Biochemist: The target is a bacterial DUF503 domain-containing protein: MIIGVLTLDFFLAYSHSLKEKRRFINSFIGRIQHRFNVSVSEVDFQDSWQRARIAVALVNSEGSMVRQVMDKILAEANDYPEAVLSGHKLDLY

The starting antibody Fv, with heavy (HC) and light (LC) chains each numbered sequentially, is: VH: QVQLQESGPGLVKPSETLSLTCTVSGGSISSGFRTWIRQPPGKGLEWIGYINPRGITIYNPSLKSRVTISVDTSKSQFSLKLSSVTAADTAVYYCATLSNRPNYFGLTMDVWGHGTTVTVSS VL: DIQMTQSPSSVSASVGDRVTITCRASQGIESYLAWYQQKPGKAPKLLIYASDKLDSGVPSRFSGSGSGTDFTLTISSLQPEDFATYYCQQFYSPPITFGQGTKVEIK

Here is the predicted structure of the unmutated complex.
């Protein structure tokens, strides 16, 4: 059993309110949940207008499958129009 | 291995626009952030701004109204324009790449150009 | 903006000395800190990333430590090639900011 956790740090250069940030959060999380069989949530910086830390979790019997899914999710994070991915970390358990 | 080289005029008149180009060779920086930094004579380093792979720019607020960073992927180049220069803009200008490290938070400037001196004087 | 304050501004030392340079952030930056070495007329060179990780090819006499607001670069036994100016840098939040530098010079 392999559990993967991908942590994504975003800087939201154009956000000037928690409302604008929540629009990004809801859009990103919704997009990932619809396209991938994963658990995803904001896990830090809830009171910041311009920062978000989002975690994605996946369980599978094979680590190569976890890496493939997480690589696709990372590509989505890099291609999001209003956010700068400033850091990421993949942990396997 | 990626190499960066700055080019542009070494002398710029006050009130004009400083224009520099960074040429990328020896590889690709498609995942890296194209970055400009400057260092006034005898002083420390000042970040000017960057442009990420998707074209999102972030600039130092102290320079934001005067700065444009852009990319020409067909020439493997990125550029800096700084308008309305004064003597305070005299510095060595560096281009660099910021890159993510696998499994670590934060971007680091791991590849630097050699620097080019720009003097602003009448 | 996150201000990075280095101390000392300069240190005069001999080959073989232990040199310690500190860097303080005006707010918590977790471990989003890097150290650079710059020799006269040259571009800065990355030494340490993520507060305490040595970049490839950096001698083991260099080490970094700290998290939050207080960070340290240590050179355990100073070598002739280590006389340079050292900068800390944060990438926790734009604008990216550097410390003002610490010059390590021969005694």
């Amino acid at each position: 059993m392999i559990i993967g956790v991908l942590t994504l740090d975003f800087f939201l250069a154009y956000s000037h309110s928690l409302k604008e940030k929540r629009r990004f959060i809801n859009s990103f999380i919704g997009r990932i949940q619809h396209r991938f069989n994963v658990s995803v949530s904001e896990v830090d910086f809830q009171d910041s207008w311009q920062r978000a830390r989002i975690a994605v979790a996946l369980v599978n019997s094979e680590g190569s499958m976890v890496r493939q899914v997480m690589d696709k999710i990372l590509a989505e994070a890099n291609d999001y129009p209003e956010a700068v991915l400033s850091g990421h970390k993949l942990d396997l358990y | 291995q990626v190499q960066l080289q700055e080019s542009g005029p070494g002398l710029v008149k006050p009130s004009e626009t400083l224009s520099l180009t960074c040429t990328v060779s020896g590889g690709s920086i498609s995942s890296g952030f194209r970055t400009w930094i400057r260092q006034p004579p005898g002083k420390g380093l000042e970040w000017i701004g960057y442009i990420n792979p998707r074209g999102i720019t972030i600039y130092n607020p102290s320079l934001k109204s005067r700065v444009t960073i852009s990319v020409d992927t067909s020439k493997s180049q990125f550029s800096l324009k700084l308008s309305s220069v004064t003597a305070a803009d005299t510095a060595v200008y560096y281009c660099a790449t910021l890159s993510n490290r696998p499994n670590y938070f934060g971007l680091t400037m791991d590849v630097w150009g050699h620097g080019t001196t720009v003097t602003v004087s009448s | 903006d996150i201000q990075m304050t280095q101390s000392p501004s300069s240190v005069s030392a001999s080959v073989g000395d232990r040199v310690t340079i500190t860097c303080r952030a005006s707010q918590g930056i977790e471990s989003y800190l890097a150290w650079y070495q710059q020799k006269p007329g040259k571009a800065p060179k990355l030494l340490i990333y993520a507060s305490d990780k040595l970049d490839s090819g950096v001698p083991s006499r260099f080490s970094g430590s700290g998290s939050g607001t207080d960070f340290t670069l240590t050179i355990s036994s100073l070598q002739p090639e280590d006389f340079a100016t050292y900068y800390c840098q944060q990438f926790y939040s734009p604008p990216i900011t550097f410390g003002q530098g610490t010059k390590v010079e021969i005694k």

Structural biologist: All the structures and binding effects we discuss are computed, not measured.

Biochemist: What does LC F91S do?

Structural biologist: Predicted binding is improved, and this design becomes the incumbent. LC Phe91 in CDR-L3 rests against target Ser86, whereas serine only grazes target Phe11. Meanwhile CDR-H3 gains backbone hydrogen bonds, from HC Asn103 and Tyr104 to target His88 and from HC Gly106 to target Ser86. Removing the ring may let that loop settle along the target's strand.

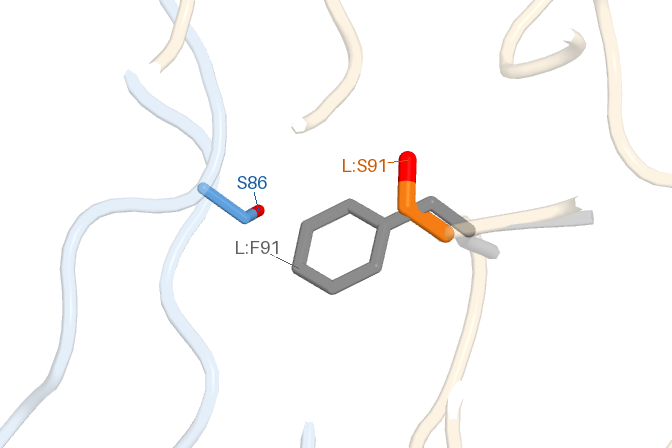
LC F91S is shown near target Ser86, with the old side chain gray, the new one orange and target residues blue. These views use one predicted model apiece and draw its polar contacts as dashes; some don't hold up in repeat predictions, and the text doesn't count them.

Biochemist: How about LC Y92F, next door?

Structural biologist: Predicted binding is unchanged, so the incumbent stays. Either ring lies against target Phe45 and Arg51, and phenylalanine hydrogen-bonds to that arginine through its backbone. The hydroxyl looks dispensable, although some CDR-H3 contacts disappear.

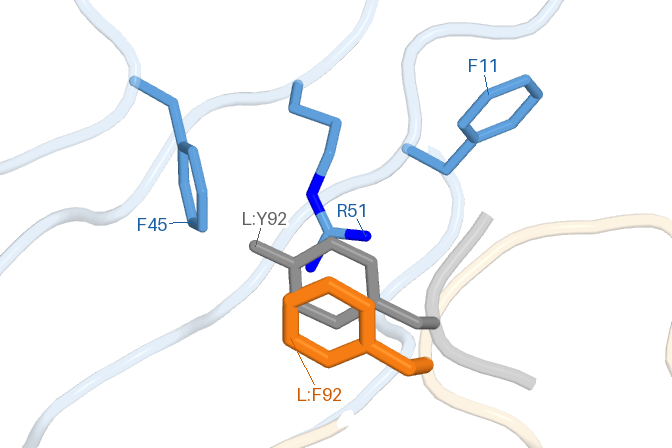
LC Y92F is shown with target Phe11, Phe45 and Arg51.

Biochemist: And HC F33L + HC I56S + LC Y92N?

Structural biologist: It ties with the incumbent in silico and isn't kept. HC Leu33 in CDR-H1 preserves the contact with target Val84. HC Ser56 in CDR-H2 gives up isoleucine's packing with target Tyr14 and Pro81, while LC Asn92 loses the ring's packing but still bonds to target Arg51. A new hydrogen bond from HC Asn100 to the backbone of target Leu85 might compensate.

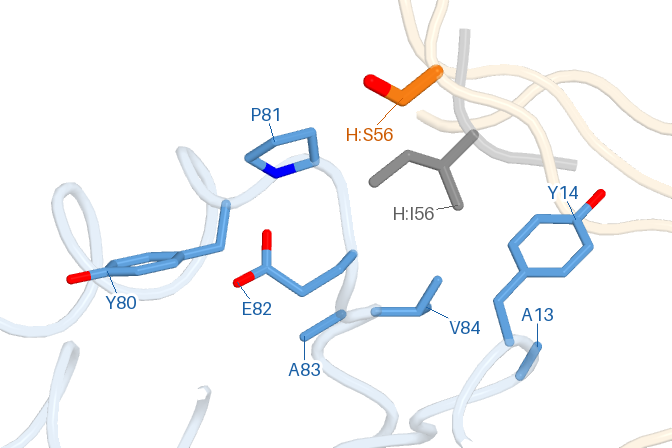
HC I56S appears among target residues including Tyr14, Pro81 and Val84.

Biochemist: What comes of LC S93V?

Structural biologist: Predicted affinity holds steady, and serine stays. Valine trades a glancing contact with target Phe11 for packing against target Arg51, and the LC Pro94 backbone gains a bond to target Gln50. These additions bring no evident benefit.

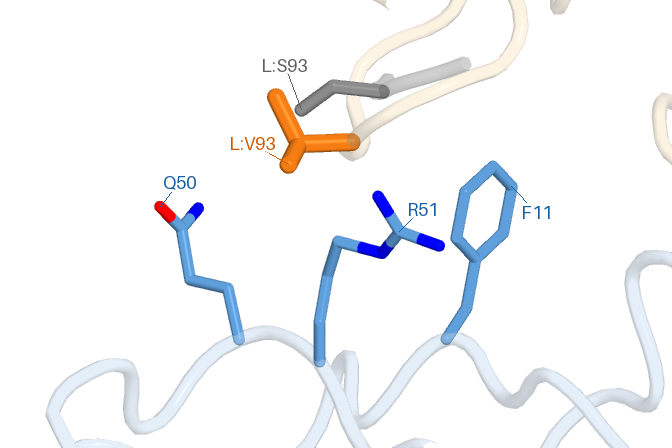
LC S93V is drawn beside target Phe11, Gln50 and Arg51.

Biochemist: How does HC F33S + HC F105Y + LC P94I fare?

Structural biologist: It performs about like the incumbent in silico and is set aside. HC Ser33 lets go of target Val84. HC Tyr105 keeps phenylalanine's contacts with target Thr7, Asp9, Gly87 and Lys89, though not His88, and LC Ile94 meets target Phe11 as proline does. The HC Phe33 ring seems nonessential in this combination.

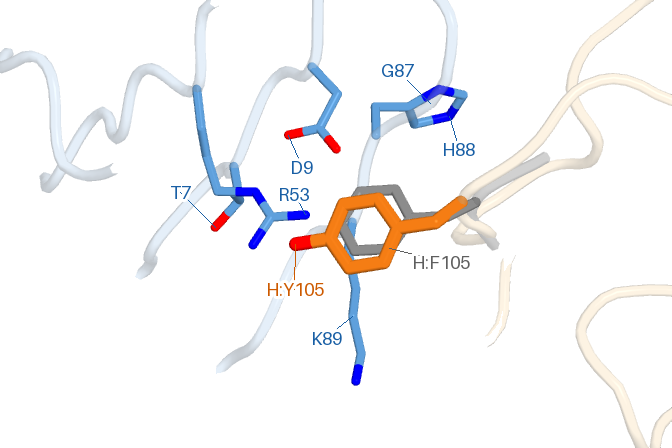
HC F105Y is shown with target residues including Thr7, Asp9 and Lys89.

Biochemist: What about HC N103G + LC S91F + LC P94I?

Structural biologist: Predicted affinity falls sharply, and the design is dropped. It cannot be placed reliably on the target, so its contacts are unknown. In the incumbent, HC Asn103 engages target His88, Lys89 and Leu90. Glycine may loosen that loop, and LC Phe91 reverses the earlier helpful swap, but their effects can't be separated.

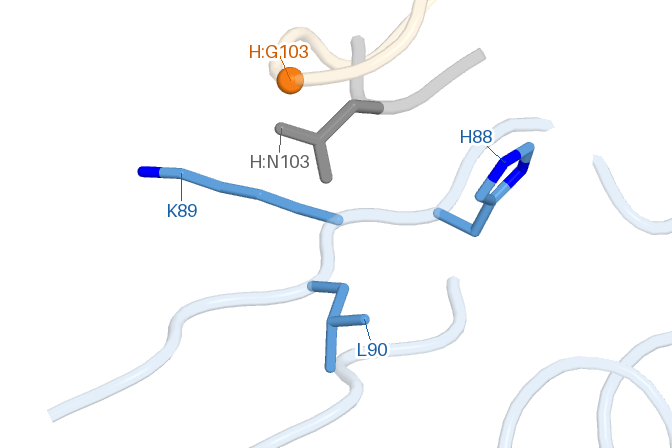
HC N103G is pictured with target His88, Lys89 and Leu90.

Biochemist: And HC R54Y + HC I56V + LC Y92R?

Structural biologist: That design underperforms in silico. HC Tyr54 hydrogen-bonds to target Asp79 but lacks arginine's salt bridge to it. HC Val56 keeps target Tyr14 and loses Pro81. LC Arg92 retains the packing but puts a positive charge beside target Arg51. Poorer charge matching is plausible, though no swap is isolated.

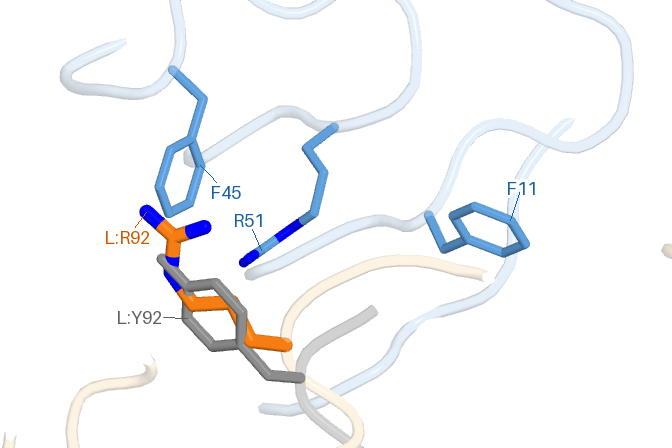
LC Y92R appears beside target Phe11, Phe45 and Arg51.

Biochemist: What happens with HC F33M + LC S93I + LC P94L?

Structural biologist: Predicted binding is essentially unchanged, and the incumbent stands. HC Met33 still contacts target Val84, LC Leu94 still contacts target Phe11, and LC Ile93 merely brushes target Arg51. These hydrophobic contacts appear to tolerate different shapes.

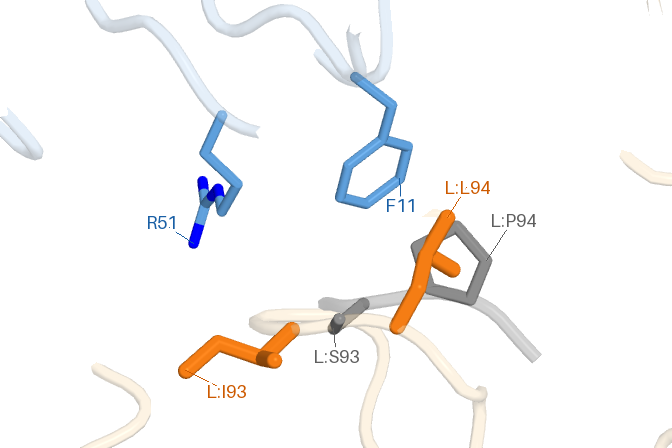
LC S93I and LC P94L are shown with target Phe11 and Arg51.

Biochemist: What does HC G106H do?

Structural biologist: It is predicted to destabilize the complex. Glycine's backbone bond to target Ser86 disappears, leaving histidine skimming target Ser86 and Gly87, and HC Asn103 comes away from target Lys89. The LC Y92F design loses that bond without penalty, so fitting a bulky side chain so near the strand may be the greater problem.

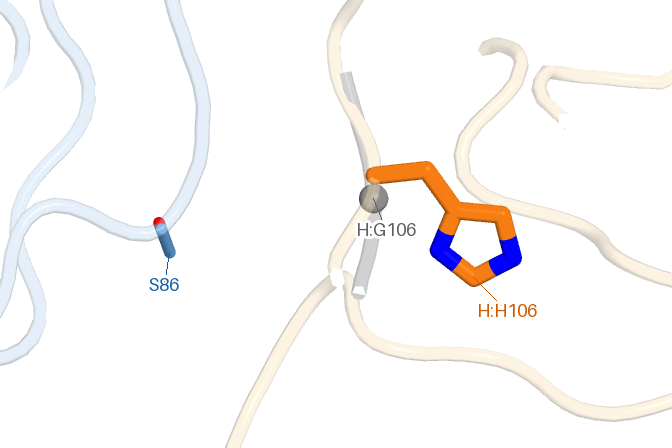
HC G106H is drawn next to target Ser86.

Biochemist: How about HC Y50H + LC Y32D + LC P94V?

Structural biologist: Predicted binding is greatly reduced, with no trustworthy placement of the antibody. In the incumbent, HC Tyr50 meets target Val84, LC Tyr32 in CDR-L1 hydrogen-bonds to target Asp9, and LC Pro94 meets target Phe11. An aspartate facing target Asp9 could be repelled, but the other swaps may contribute.

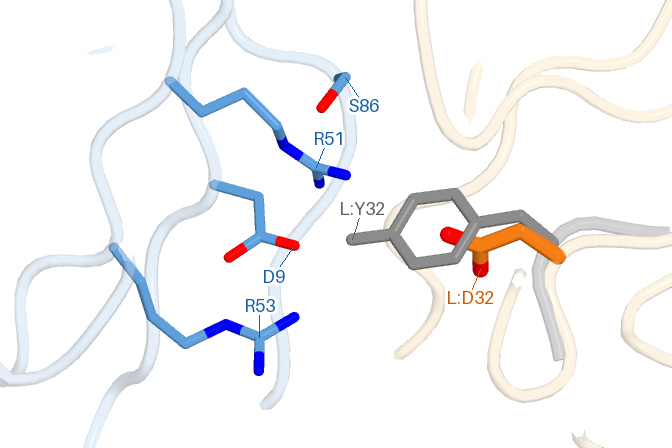
LC Y32D is overlaid on the incumbent's pose, near target Asp9, Arg51, Arg53 and Ser86.

Biochemist: And HC P102Y?

Structural biologist: Predicted affinity rises, making this the incumbent. Proline in CDR-H3 hardly reaches target His88. Tyrosine lies against target His88 and Leu74 and hydrogen-bonds to target Asp71. Its length probably lets it bridge from strand to helix, offering a ring to the leucine and a hydroxyl to the carboxylate.

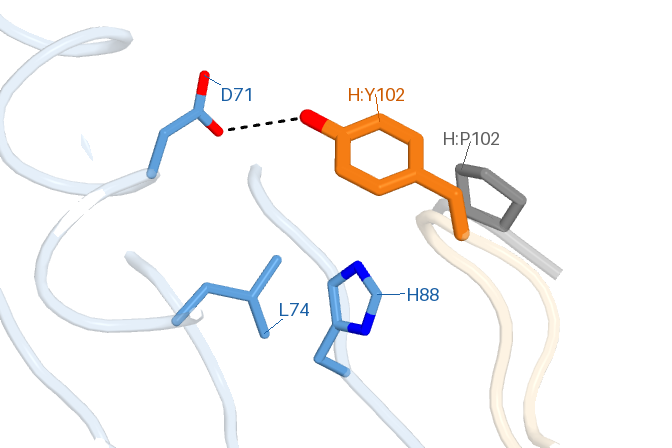
HC P102Y is shown with target Asp71, Leu74 and His88.

Biochemist: What comes of HC F105I?

Structural biologist: The swap is predicted to diminish binding. Phenylalanine spans target Thr7, Asp9 and Gly87 through Lys89, while isoleucine finds no lasting contact. LC Tyr32 also loses a bond to target Arg53. Since tyrosine is tolerated at HC 105 in an earlier combination, this strand surface seems to need a broad, flat ring.

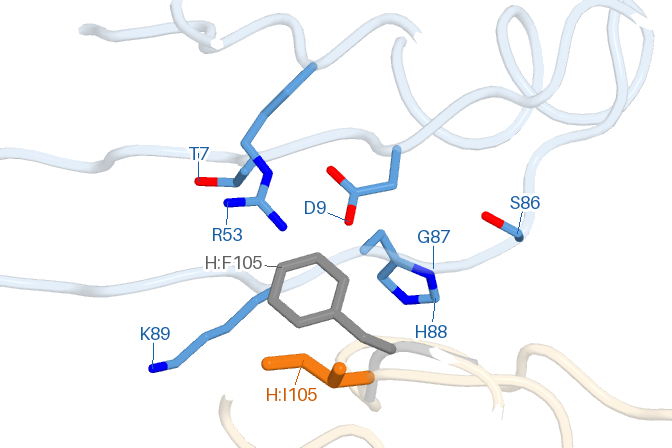
HC F105I appears with target residues including Thr7, Asp9 and Gly87 through Lys89.

Biochemist: What about HC N103P?

Structural biologist: It underperforms by a wide margin in silico. Proline contacts target Leu90 but loses asparagine's hold on target His88 and Lys89. The backbone bonds from HC Tyr104 to target His88 and HC Gly106 to target Ser86 go too. Proline is constrained and has no amide hydrogen, so it probably disrupts the pairing along the strand.

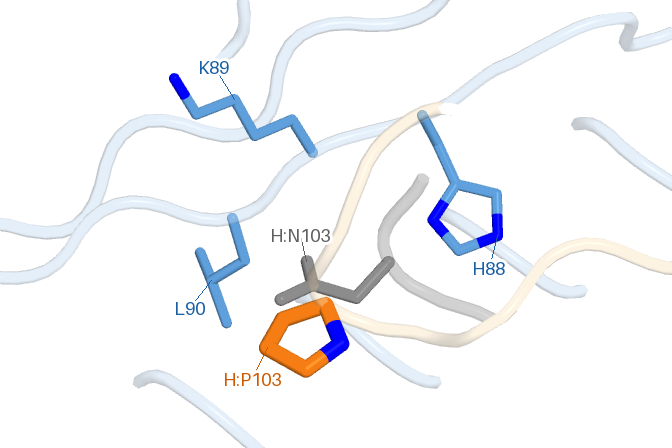
HC N103P is drawn beside target His88, Lys89 and Leu90.

Biochemist: How does HC P53K + HC I58V + LC Y92F fare?

Structural biologist: It outperforms the incumbent in silico and replaces it. HC Pro53 has no stable target contact, whereas lysine forms a salt bridge with target Asp79. HC Val58 keeps target Phe11 but loses Ala13, LC Phe92 preserves tyrosine's contacts, and HC Ile56 picks up target Val84. The salt bridge is an appealing explanation, but the gain belongs to the swaps together.

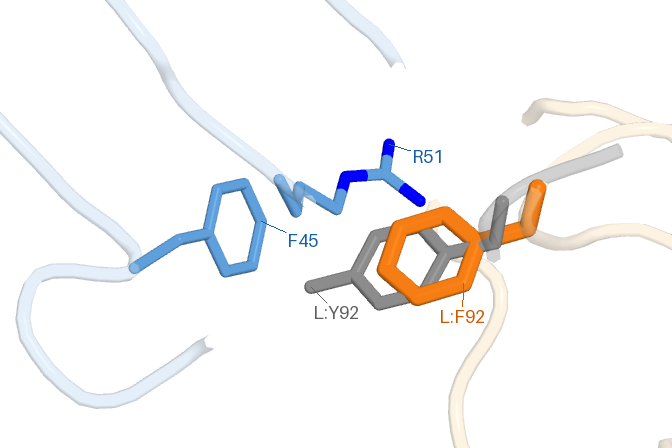
LC Y92F is pictured with target Phe45 and Arg51.

Biochemist: And LC S93D?

Structural biologist: Predicted affinity stays level, so the swap isn't adopted. Serine only grazes target Arg51, and aspartate makes similarly faint contact with target Arg51 and Phe11. No salt bridge appears, suggesting that a nearby opposite charge isn't enough.

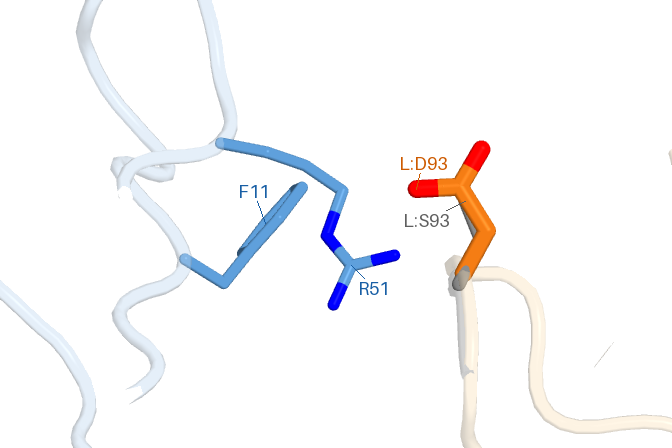
LC S93D is shown near target Phe11 and Arg51.

Biochemist: What does HC Y50D do?

Structural biologist: Predicted binding is reduced. Tyrosine leans on target Val84, but aspartate has no consistent partner, probably being too short and polar for that spot. In the same CDR, HC Arg54 and Ile56 lose packing with target Asp79 and Ala83, respectively.

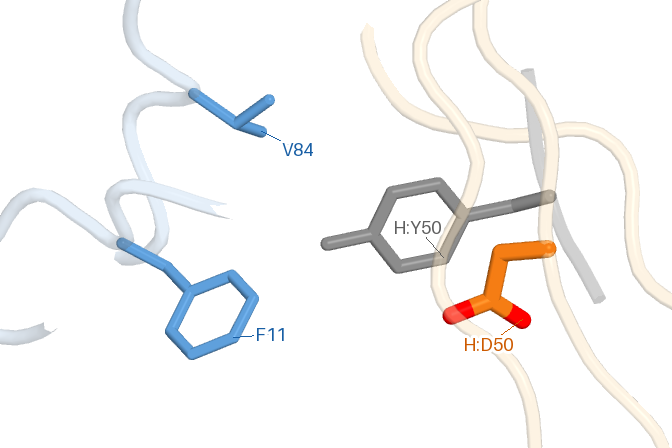
HC Y50D appears with target Phe11 and Val84.

Biochemist: What about HC Y50W + HC T57S + HC Y102F?

Structural biologist: Predicted affinity falls, and the incumbent stays. HC Trp50 loses target Val84, and HC Ser57 loses threonine's backbone bond to target Tyr14. HC Phe102 contacts target His88 instead of Leu74 and has no hydroxyl for target Asp71. Any of these losses could matter.

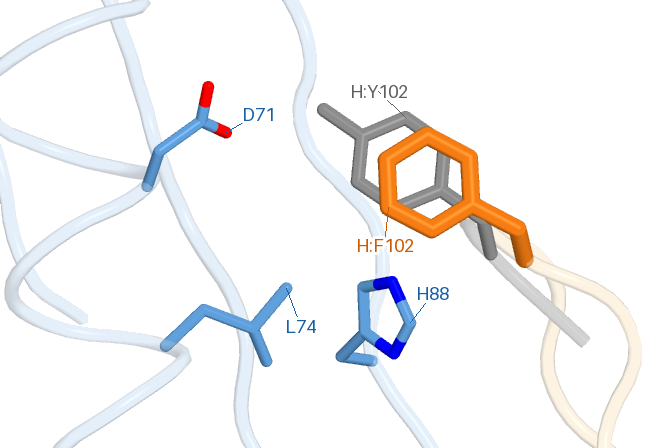
HC Y102F is drawn with target Asp71, Leu74 and His88.

Biochemist: Which design is best overall?

Structural biologist: The one carrying HC P53K + HC I58V + HC P102Y + LC F91S + LC Y92F. It far outperforms the start in silico, and its interface is predicted with moderate confidence. Its sequence is: VH: QVQLQESGPGLVKPSETLSLTCTVSGGSISSGFRTWIRQPPGKGLEWIGYINKRGITVYNPSLKSRVTISVDTSKSQFSLKLSSVTAADTAVYYCATLSNRYNYFGLTMDVWGHGTTVTVSS VL: DIQMTQSPSSVSASVGDRVTITCRASQGIESYLAWYQQKPGKAPKLLIYASDKLDSGVPSRFSGSGSGTDFTLTISSLQPEDFATYYCQQSFSPPITFGQGTKVEIK

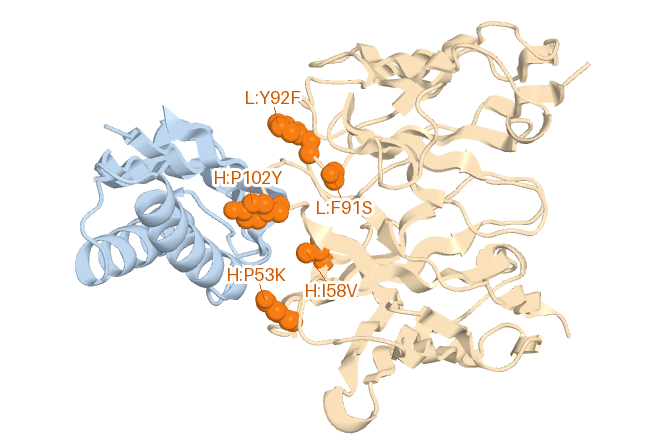
The whole final complex is shown with the target pale blue, the binder pale orange and side chains that differ from the start as orange spheres.

Biochemist: So what does this target want from a binder?

Structural biologist: The predictions favor a CDR-H3 backbone paired with the target strand from Ser86 to Leu90, supported by HC Asn103, HC Gly106 and a small serine at LC 91. They favor an aromatic ring at HC 105, tyrosine at HC 102 reaching target Asp71 and Leu74, and tyrosine at HC 50 against target Val84. With evidence only from combined swaps, they also favor positive side chains at HC 53 and 54 near target Asp79, and keeping LC Tyr32 opposite target Asp9.

HC 33 and LC 92 through 94 appear more forgiving. The predictions argue against proline at HC 103, bulk at HC 106 or LC 91, isoleucine at HC 105 and aspartate at HC 50, and more tentatively against adding like charges beside target Asp9 or Arg51.